How does a small protein hold on to a surface that mixes oily patches with negative charge? That is the problem posed by this largely helical site on an Immunity protein 30 domain-containing protein from an unclassified Prasinovirus. Covering nonpolar side chains is generally favorable, but the acidic groups beside them need water or a polar partner.

Target sequence: MFNVLSNFSLTKIWAKMCHEKNYRDLLKLIEEGDYVELKSWGKEIVEYIDYEMRNETDNYLMYQIGSHKDHTKGRILFQIFKSVCDEMSPYHWSEIMALMGQSLMRASVEIQNIKLLEHAMCHVDEIYLERLLHEIDAPEVSKWYDENFIVT

Starting minibinder, 76 residues: MSFFDDDGPFDPYLPERLRPLLRRYARRFRSERFAQPPEIAVNLMVNLAYFEHPELFRSVRDVVLFRREFRRRVLP

Structure prediction before any mutation:
């Protein structure tokens, strides 16, 4: 029953299980706001950003970062991601934010984290923010947007 | 074949320091092929411009004005 292919298959299954566990551990760290431990992961974070982009996930990493009720914690978590991604190619980081930044924006609007929303707006089309403001009751964000970005 | 994409005046609210950058990245956008939908590709190129030249963008408002003018010039 044992063969060389079965042995390689077991190795790949074991590696996949470890990879999925690490992704779940990363999500938990972000959910808990443990930015000290998150920083210790360093460049490994990139692997899980790429994992999320290639899979049919809902971009949970960026959404979890943006969802913290403690707005300062959310900003610190994002800055750690940015610092790791600053070591990536500019094109790769630009593509990540063009695709995944909408989740960061949505979460920031939901909890009205305007300082984090400013970071998201550097990377995500403000037309998307206009759509979100029709969907989400965020009066402080609406007022801030009207005051700063509506040109007369 | 018509190339009308570079010839109009810039939005007056777009800071002068960003105008040469916008021309350069708009030219690059037209020359590249993107796997992503056009609005995502616009964001990709604006993000790249911001990442490579952060000193030229003094606020999030600068990025928004740049993106609006970029989109106007490169999309139908």

At the start, the binder's second helix lies against target residues P90 to E95 and C122 to V124. Its third helix meets the target's C122, F149 and the acidic pair D125 and E126. All structures and binding effects described here come from computation, and none is an experimental measurement.

## Positions 48 and 50

What happens with L to Y at position 48 and Y to I at position 50? The variant is predicted to bind more weakly than the starting design, which remains the running best. In the second helix, L48 rests on the target's P90 and Y91, and Y50 on its C122 and H123. The variant cannot be placed reliably, so its new contacts are unknown.

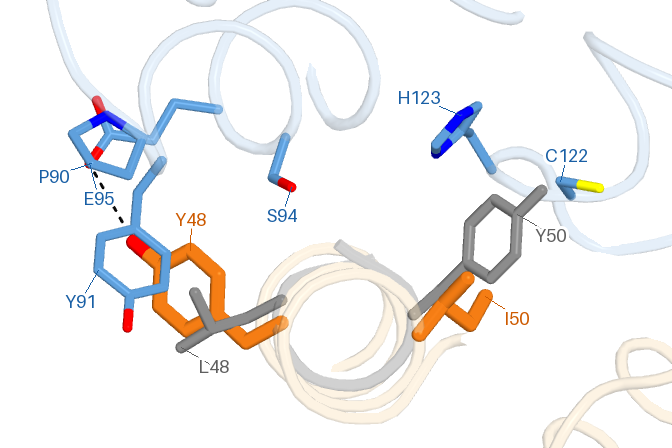
L to Y at position 48 and Y to I at position 50, with old side chains gray, new ones orange, and target residues including P90, Y91, C122 and H123 blue. Here and below, any dashes link polar atoms that lie close in one sampled model; the discussion ignores those that don't recur across predictions.

## Positions 51 and 60

How about F to V at position 51 with V to P at position 60? This pair is predicted to bind much more tightly and becomes the running best. The smaller V51 still touches the target's P90 and W93. P60 keeps target E118, C122 and F149 but leaves M121. Proline may steady the start of the third helix, though neither substitution can be credited alone.

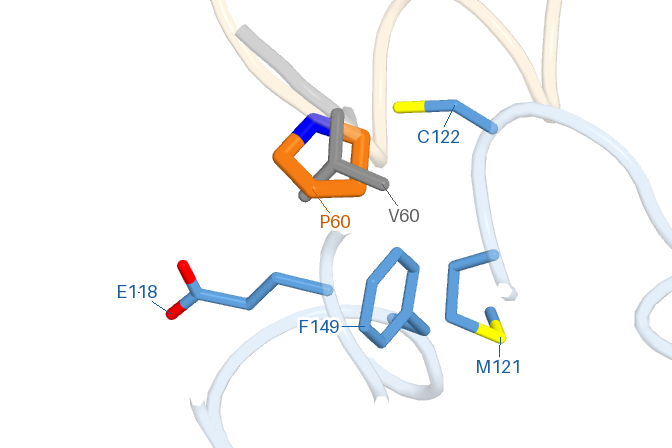
V to P at position 60, beside target E118, M121, C122 and F149.

## Positions 13 and 33

Do two loop substitutions, Y to F at position 13 and R to P at position 33, help? No, the variant is predicted to bind much more weakly and is dropped. Neither original residue holds the target steadily, and F13 only grazes the target's T152. The binder's E32 and Q36 lose hydrogen bonds to target Y91 and E95, perhaps because proline reshapes their loop.

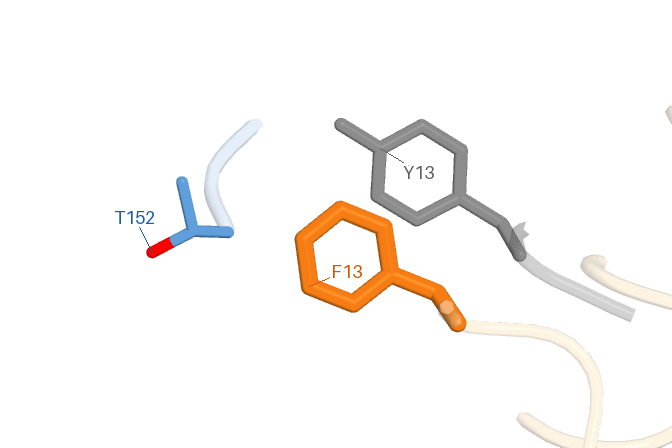
Y to F at position 13, near target T152.

## Positions 61 and 71

What follows from R to A at position 61 and R to Y at position 71? Predicted binding is much weaker, so both arginines stay. In the running best, R61 leans on the target's F149 and R71 brushes its D125. The variant has no dependable placement, but removing positive charge near an acidic surface is a plausible cost.

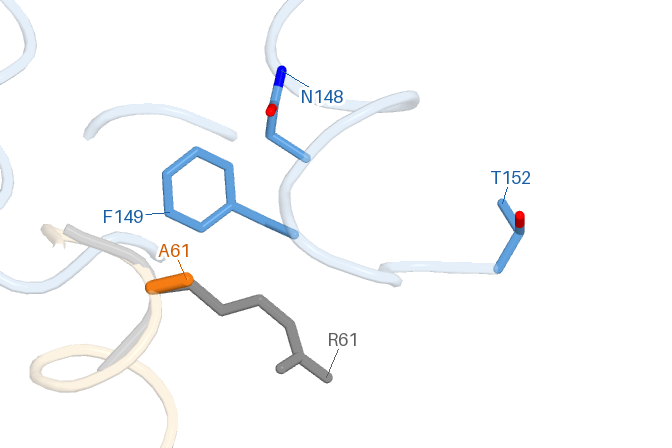
R to A at position 61, with target N148, F149 and T152.

## Positions 28 and 40

Is anything gained from R to E at position 28 and I to L at position 40? The variant is predicted to bind much more weakly and is discarded. R28 skims the target's Y91 and I40 touches its L99, whereas neither replacement keeps a steady contact. The binder's E39 also ends up near target D125, where like charges may repel.

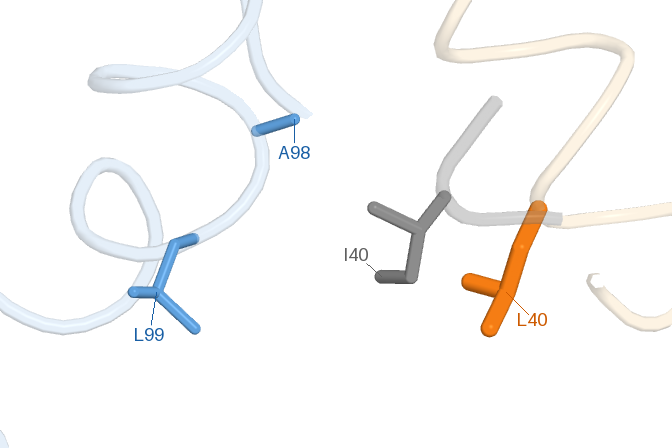
I to L at position 40, near target A98 and L99.

## Positions 43 and 67

How does the binder fare with N to V at position 43 and R to Y at position 67? It is predicted to bind much more weakly, and neither substitution is kept. Both original residues hydrogen-bond to the target's backbone, N43 at H123 and R67 at C122 and V124. No reliable arrangement emerges, but valine's side chain cannot form such bonds, and tyrosine probably cannot reproduce arginine's.

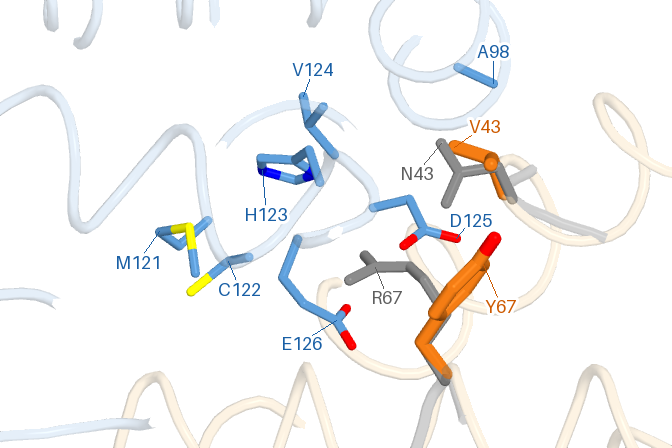
N to V at position 43 and R to Y at position 67, overlaid on the earlier pose beside target C122 through E126.

## Positions 51 and 61

What do V to S at position 51 and R to Q at position 61 do? Together they give much weaker predicted binding, leaving the running best unchanged. V51 sits against the target's P90 and W93, while serine only grazes its H92, S94 and H123. Q61 retains target F149 and adds I150. Losing nonpolar contact at position 51 may matter, although the effects cannot be separated.

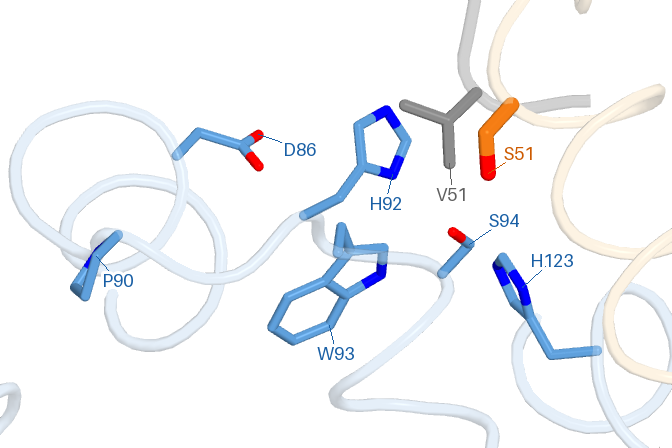
V to S at position 51, among target P90, H92, W93, S94 and H123.

## Positions 28 and 40 again

And R to K at position 28 with I to Y at position 40? This variant is predicted to bind more weakly and is set aside. K28 loses a faint contact with target Y91, and Y40 meets the target's A98 instead of L99. Although the binder's charge is preserved, its E39 again approaches target D125, suggesting an unfavorable shift of the second helix.

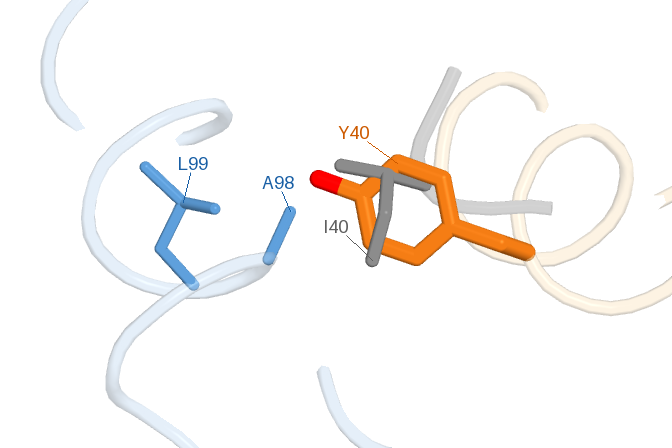
I to Y at position 40, near target A98 and L99.

## Positions 48 and 67

What comes of L to Q at position 48 and R to K at position 67? The pair is predicted to bind much more weakly and goes no further. L48 covers the target's P90, Y91 and S94, while R67 bonds to its backbone. The new contacts are uncertain. Lysine keeps the charge but lacks arginine's broad array of hydrogen-bond donors, which may contribute.

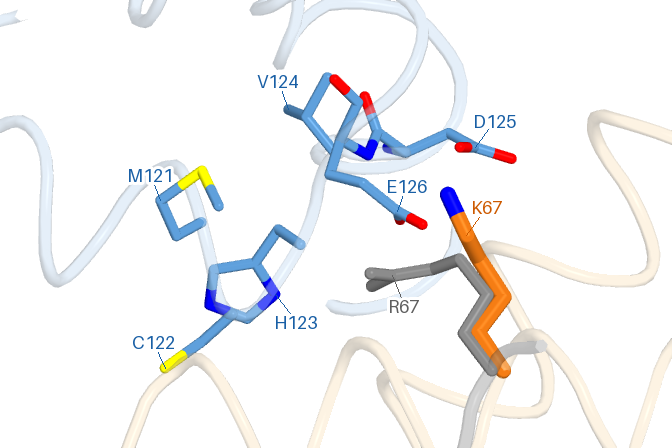
R to K at position 67, overlaid on the earlier pose beside target M121 through E126.

## Positions 34 and 68

Does the site suit F to I at position 34 with R to P at position 68? Binding is predicted to be much weaker, so the running best stands. I34 loses a light touch on target Y91, P68 loses the salt bridge to target E126, and the binder sits differently. Proline this deep into the third helix probably disrupts its backbone hydrogen bonding.

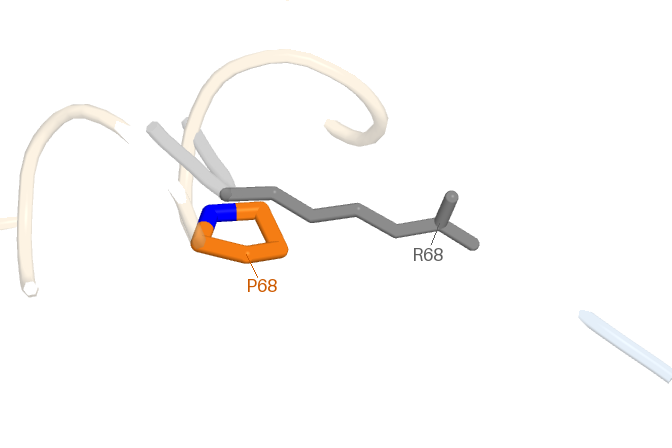
R to P at position 68, with the earlier binder overlaid on the variant's pose and no target residue near enough to draw.

## Positions 51 and 61 again

What about V to I at position 51 and R to F at position 61? The variant is predicted to bind more weakly and is not retained. I51 adds contacts with the target's S94 and H123, and F61 with its W144 and N148. However, the binder's P60 leaves target C122 and F149, so these local gains may come at the expense of the wider fit.

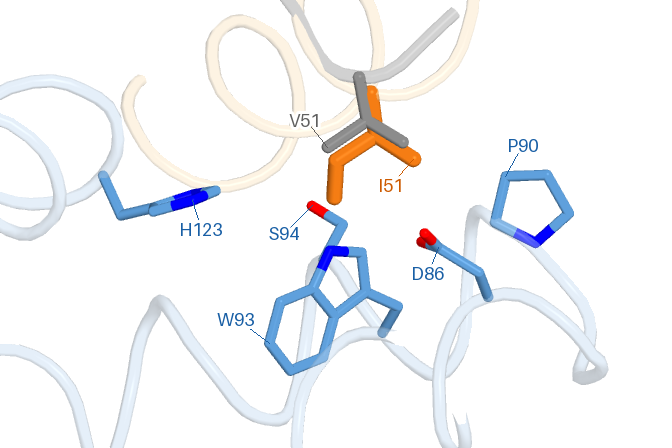
V to I at position 51, among target P90, W93, S94 and H123.

## Positions 47 and 68

How do N to E at position 47 and R to D at position 68 compare with the running best? They yield much weaker predicted binding and are dropped. N47 hydrogen-bonds to the backbone of target S94, and R68 pairs with target E126. The variant's placement is unresolved, but repulsion between the new acids and this acidic site is a likely factor.

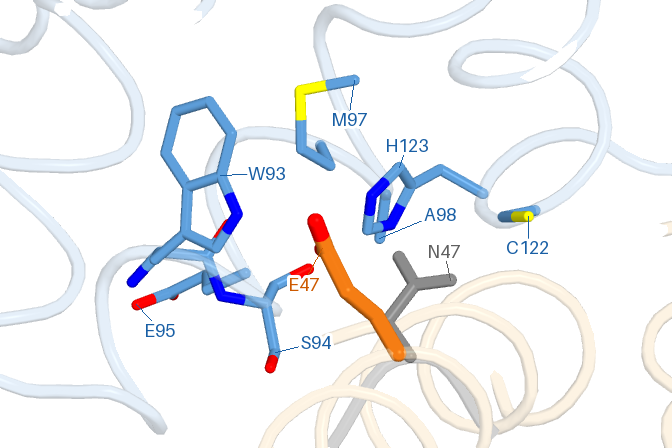
N to E at position 47, overlaid on the earlier pose near target S94, E95 and H123.

## Positions 48 and 70

What is the effect of L to V at position 48 and F to M at position 70? The variant is predicted to bind more tightly, and both substitutions carry forward. V48 keeps target Y91 but gives up P90 and S94, and neither side chain at position 70 steadily touches the target. The binder's E52 replaces E32 in bonding to target Y91, and its Y13 bonds to the backbone of target T152. With gains and losses mixed, the contacts offer no clear explanation.

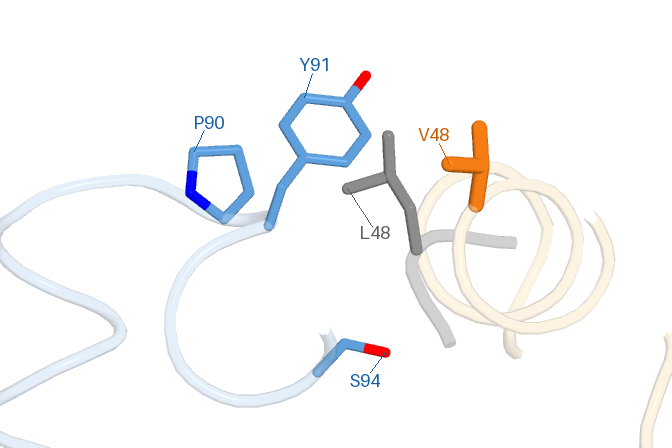
L to V at position 48, beside target P90, Y91 and S94.

## Positions 13 and 67

Where do Y to N at position 13 and R to Y at position 67 lead? The result is predicted to bind much more weakly than the new running best and is discarded. Y13 holds the target's V151 and T152, while R67 bonds to its backbone and forms a salt bridge with its E126. The variant cannot be positioned with confidence, but neutral tyrosine could not supply that charge pairing.

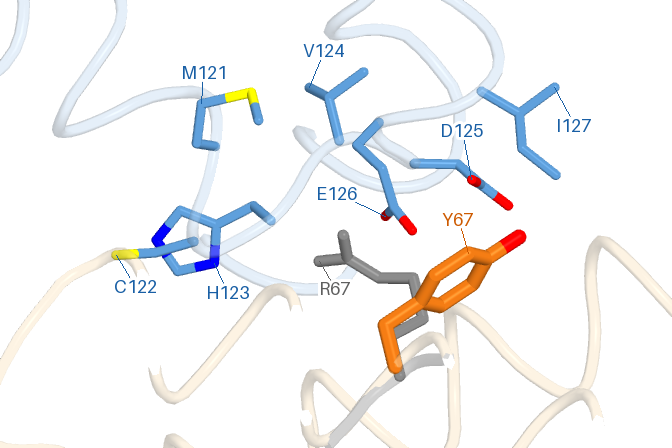
R to Y at position 67, overlaid on the earlier pose beside target M121 through I127.

## Positions 44 and 47

What changes with L to F at position 44 and N to D at position 47? Predicted binding becomes much weaker, so neither is adopted. L44 lies against the target's E95, and N47 hydrogen-bonds to its H123 through both backbone and side chain. With no trustworthy placement, crowding by phenylalanine and the loss of asparagine's hydrogen-bond donor remain only possible causes.

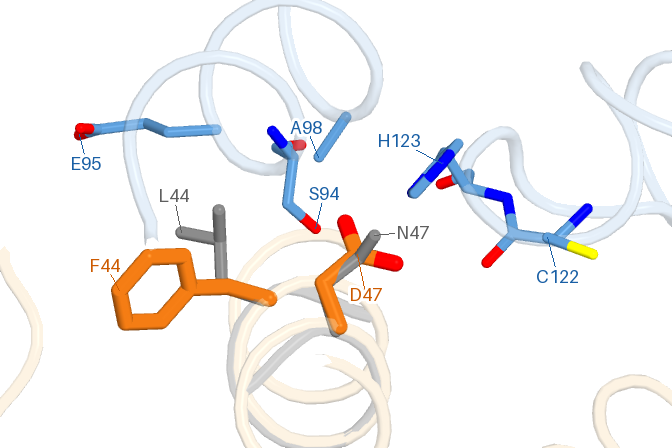
L to F at position 44 and N to D at position 47, overlaid on the earlier pose near target S94, E95 and H123.

## Positions 50 and 71

Would Y to D at position 50 and R to F at position 71 make a difference? Yes, the variant is predicted to bind much more weakly and is left behind. Y50 covers the target's C122 and H123, and R71 forms salt bridges with its D125 and E126. The new arrangement is unknown, but both substitutions make the binder more negative, which probably suits this surface poorly.

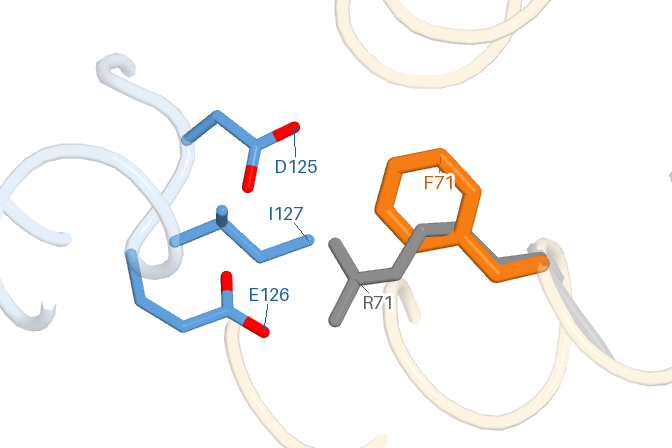
R to F at position 71, overlaid on the earlier pose beside target D125, E126 and I127.

## Positions 13 and 22

What if Y to F at position 13 comes with L to I at position 22? This variant is predicted to bind more tightly and becomes the running best. F13 stays on target V151 but loses the hydrogen bond to T152, and position 22 has no steady target contact before or after. These contacts do not explain the gain. The earlier setback with F13 may reflect the accompanying proline or the different background.

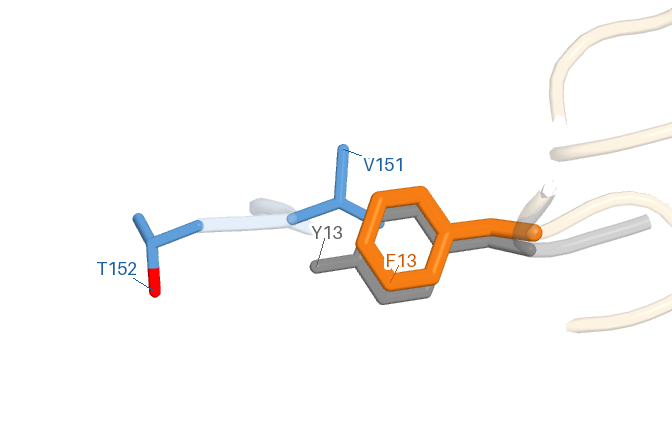
Y to F at position 13, beside target V151 and T152.

## Positions 47 and 60

How do N to Q at position 47 and P to L at position 60 fare? The pair is predicted to bind much more weakly and is not kept. Q47 still bonds to target H123 but no longer to S94, and L60 adds the target's M121 and W144. Meanwhile the binder's Y50 loses target C122 and H123, suggesting that the longer side chains displace it.

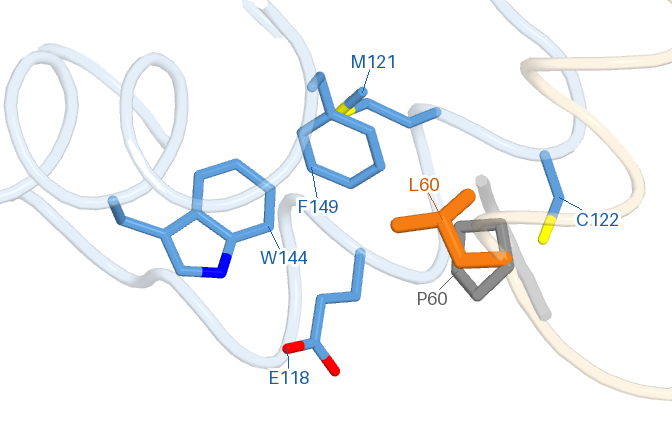
P to L at position 60, among target E118, M121, C122, W144 and F149.

## The overall best

Which design comes out ahead? It carries F13, I22, V48, V51, P60 and M70, and is predicted to bind much more tightly than the start, with a confidently modelled interface.

Final sequence: MSFFDDDGPFDPFLPERLRPLIRRYARRFRSERFAQPPEIAVNLMVNVAYVEHPELFRSPRDVVLFRREMRRRVLP

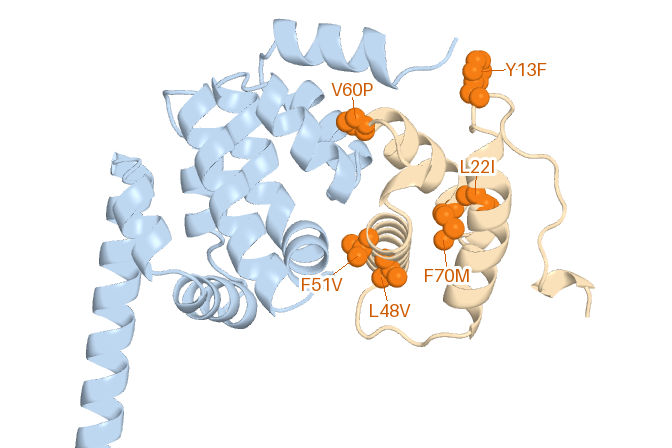
The final complex, with the target pale blue, the binder pale orange and the substituted side chains as orange spheres.

So what does this target want from a binder? The predictions favor arginines at binder positions 67, 68 and 71, facing the target's D125, E126 and E130, with R67 also bonding to its backbone. Nearby, they favor compact nonpolar residues (P60, V63 and V64) over target C122 and F149, with R61 alongside.

On the second helix, the favored design uses the neutral amides N43 and N47 to hydrogen-bond with target H123, and E52 with target Y91. Aromatic Y50 covers the target's C122 and H123, while nonpolar L44 and the small V51 meet its L99 and P90, respectively.

Because substitutions come in pairs, each preference is an inference. Overall, the predictions argue against adding acids, replacing interface arginines, placing proline deep within a helix, or enlarging side chains simply to touch more of the target.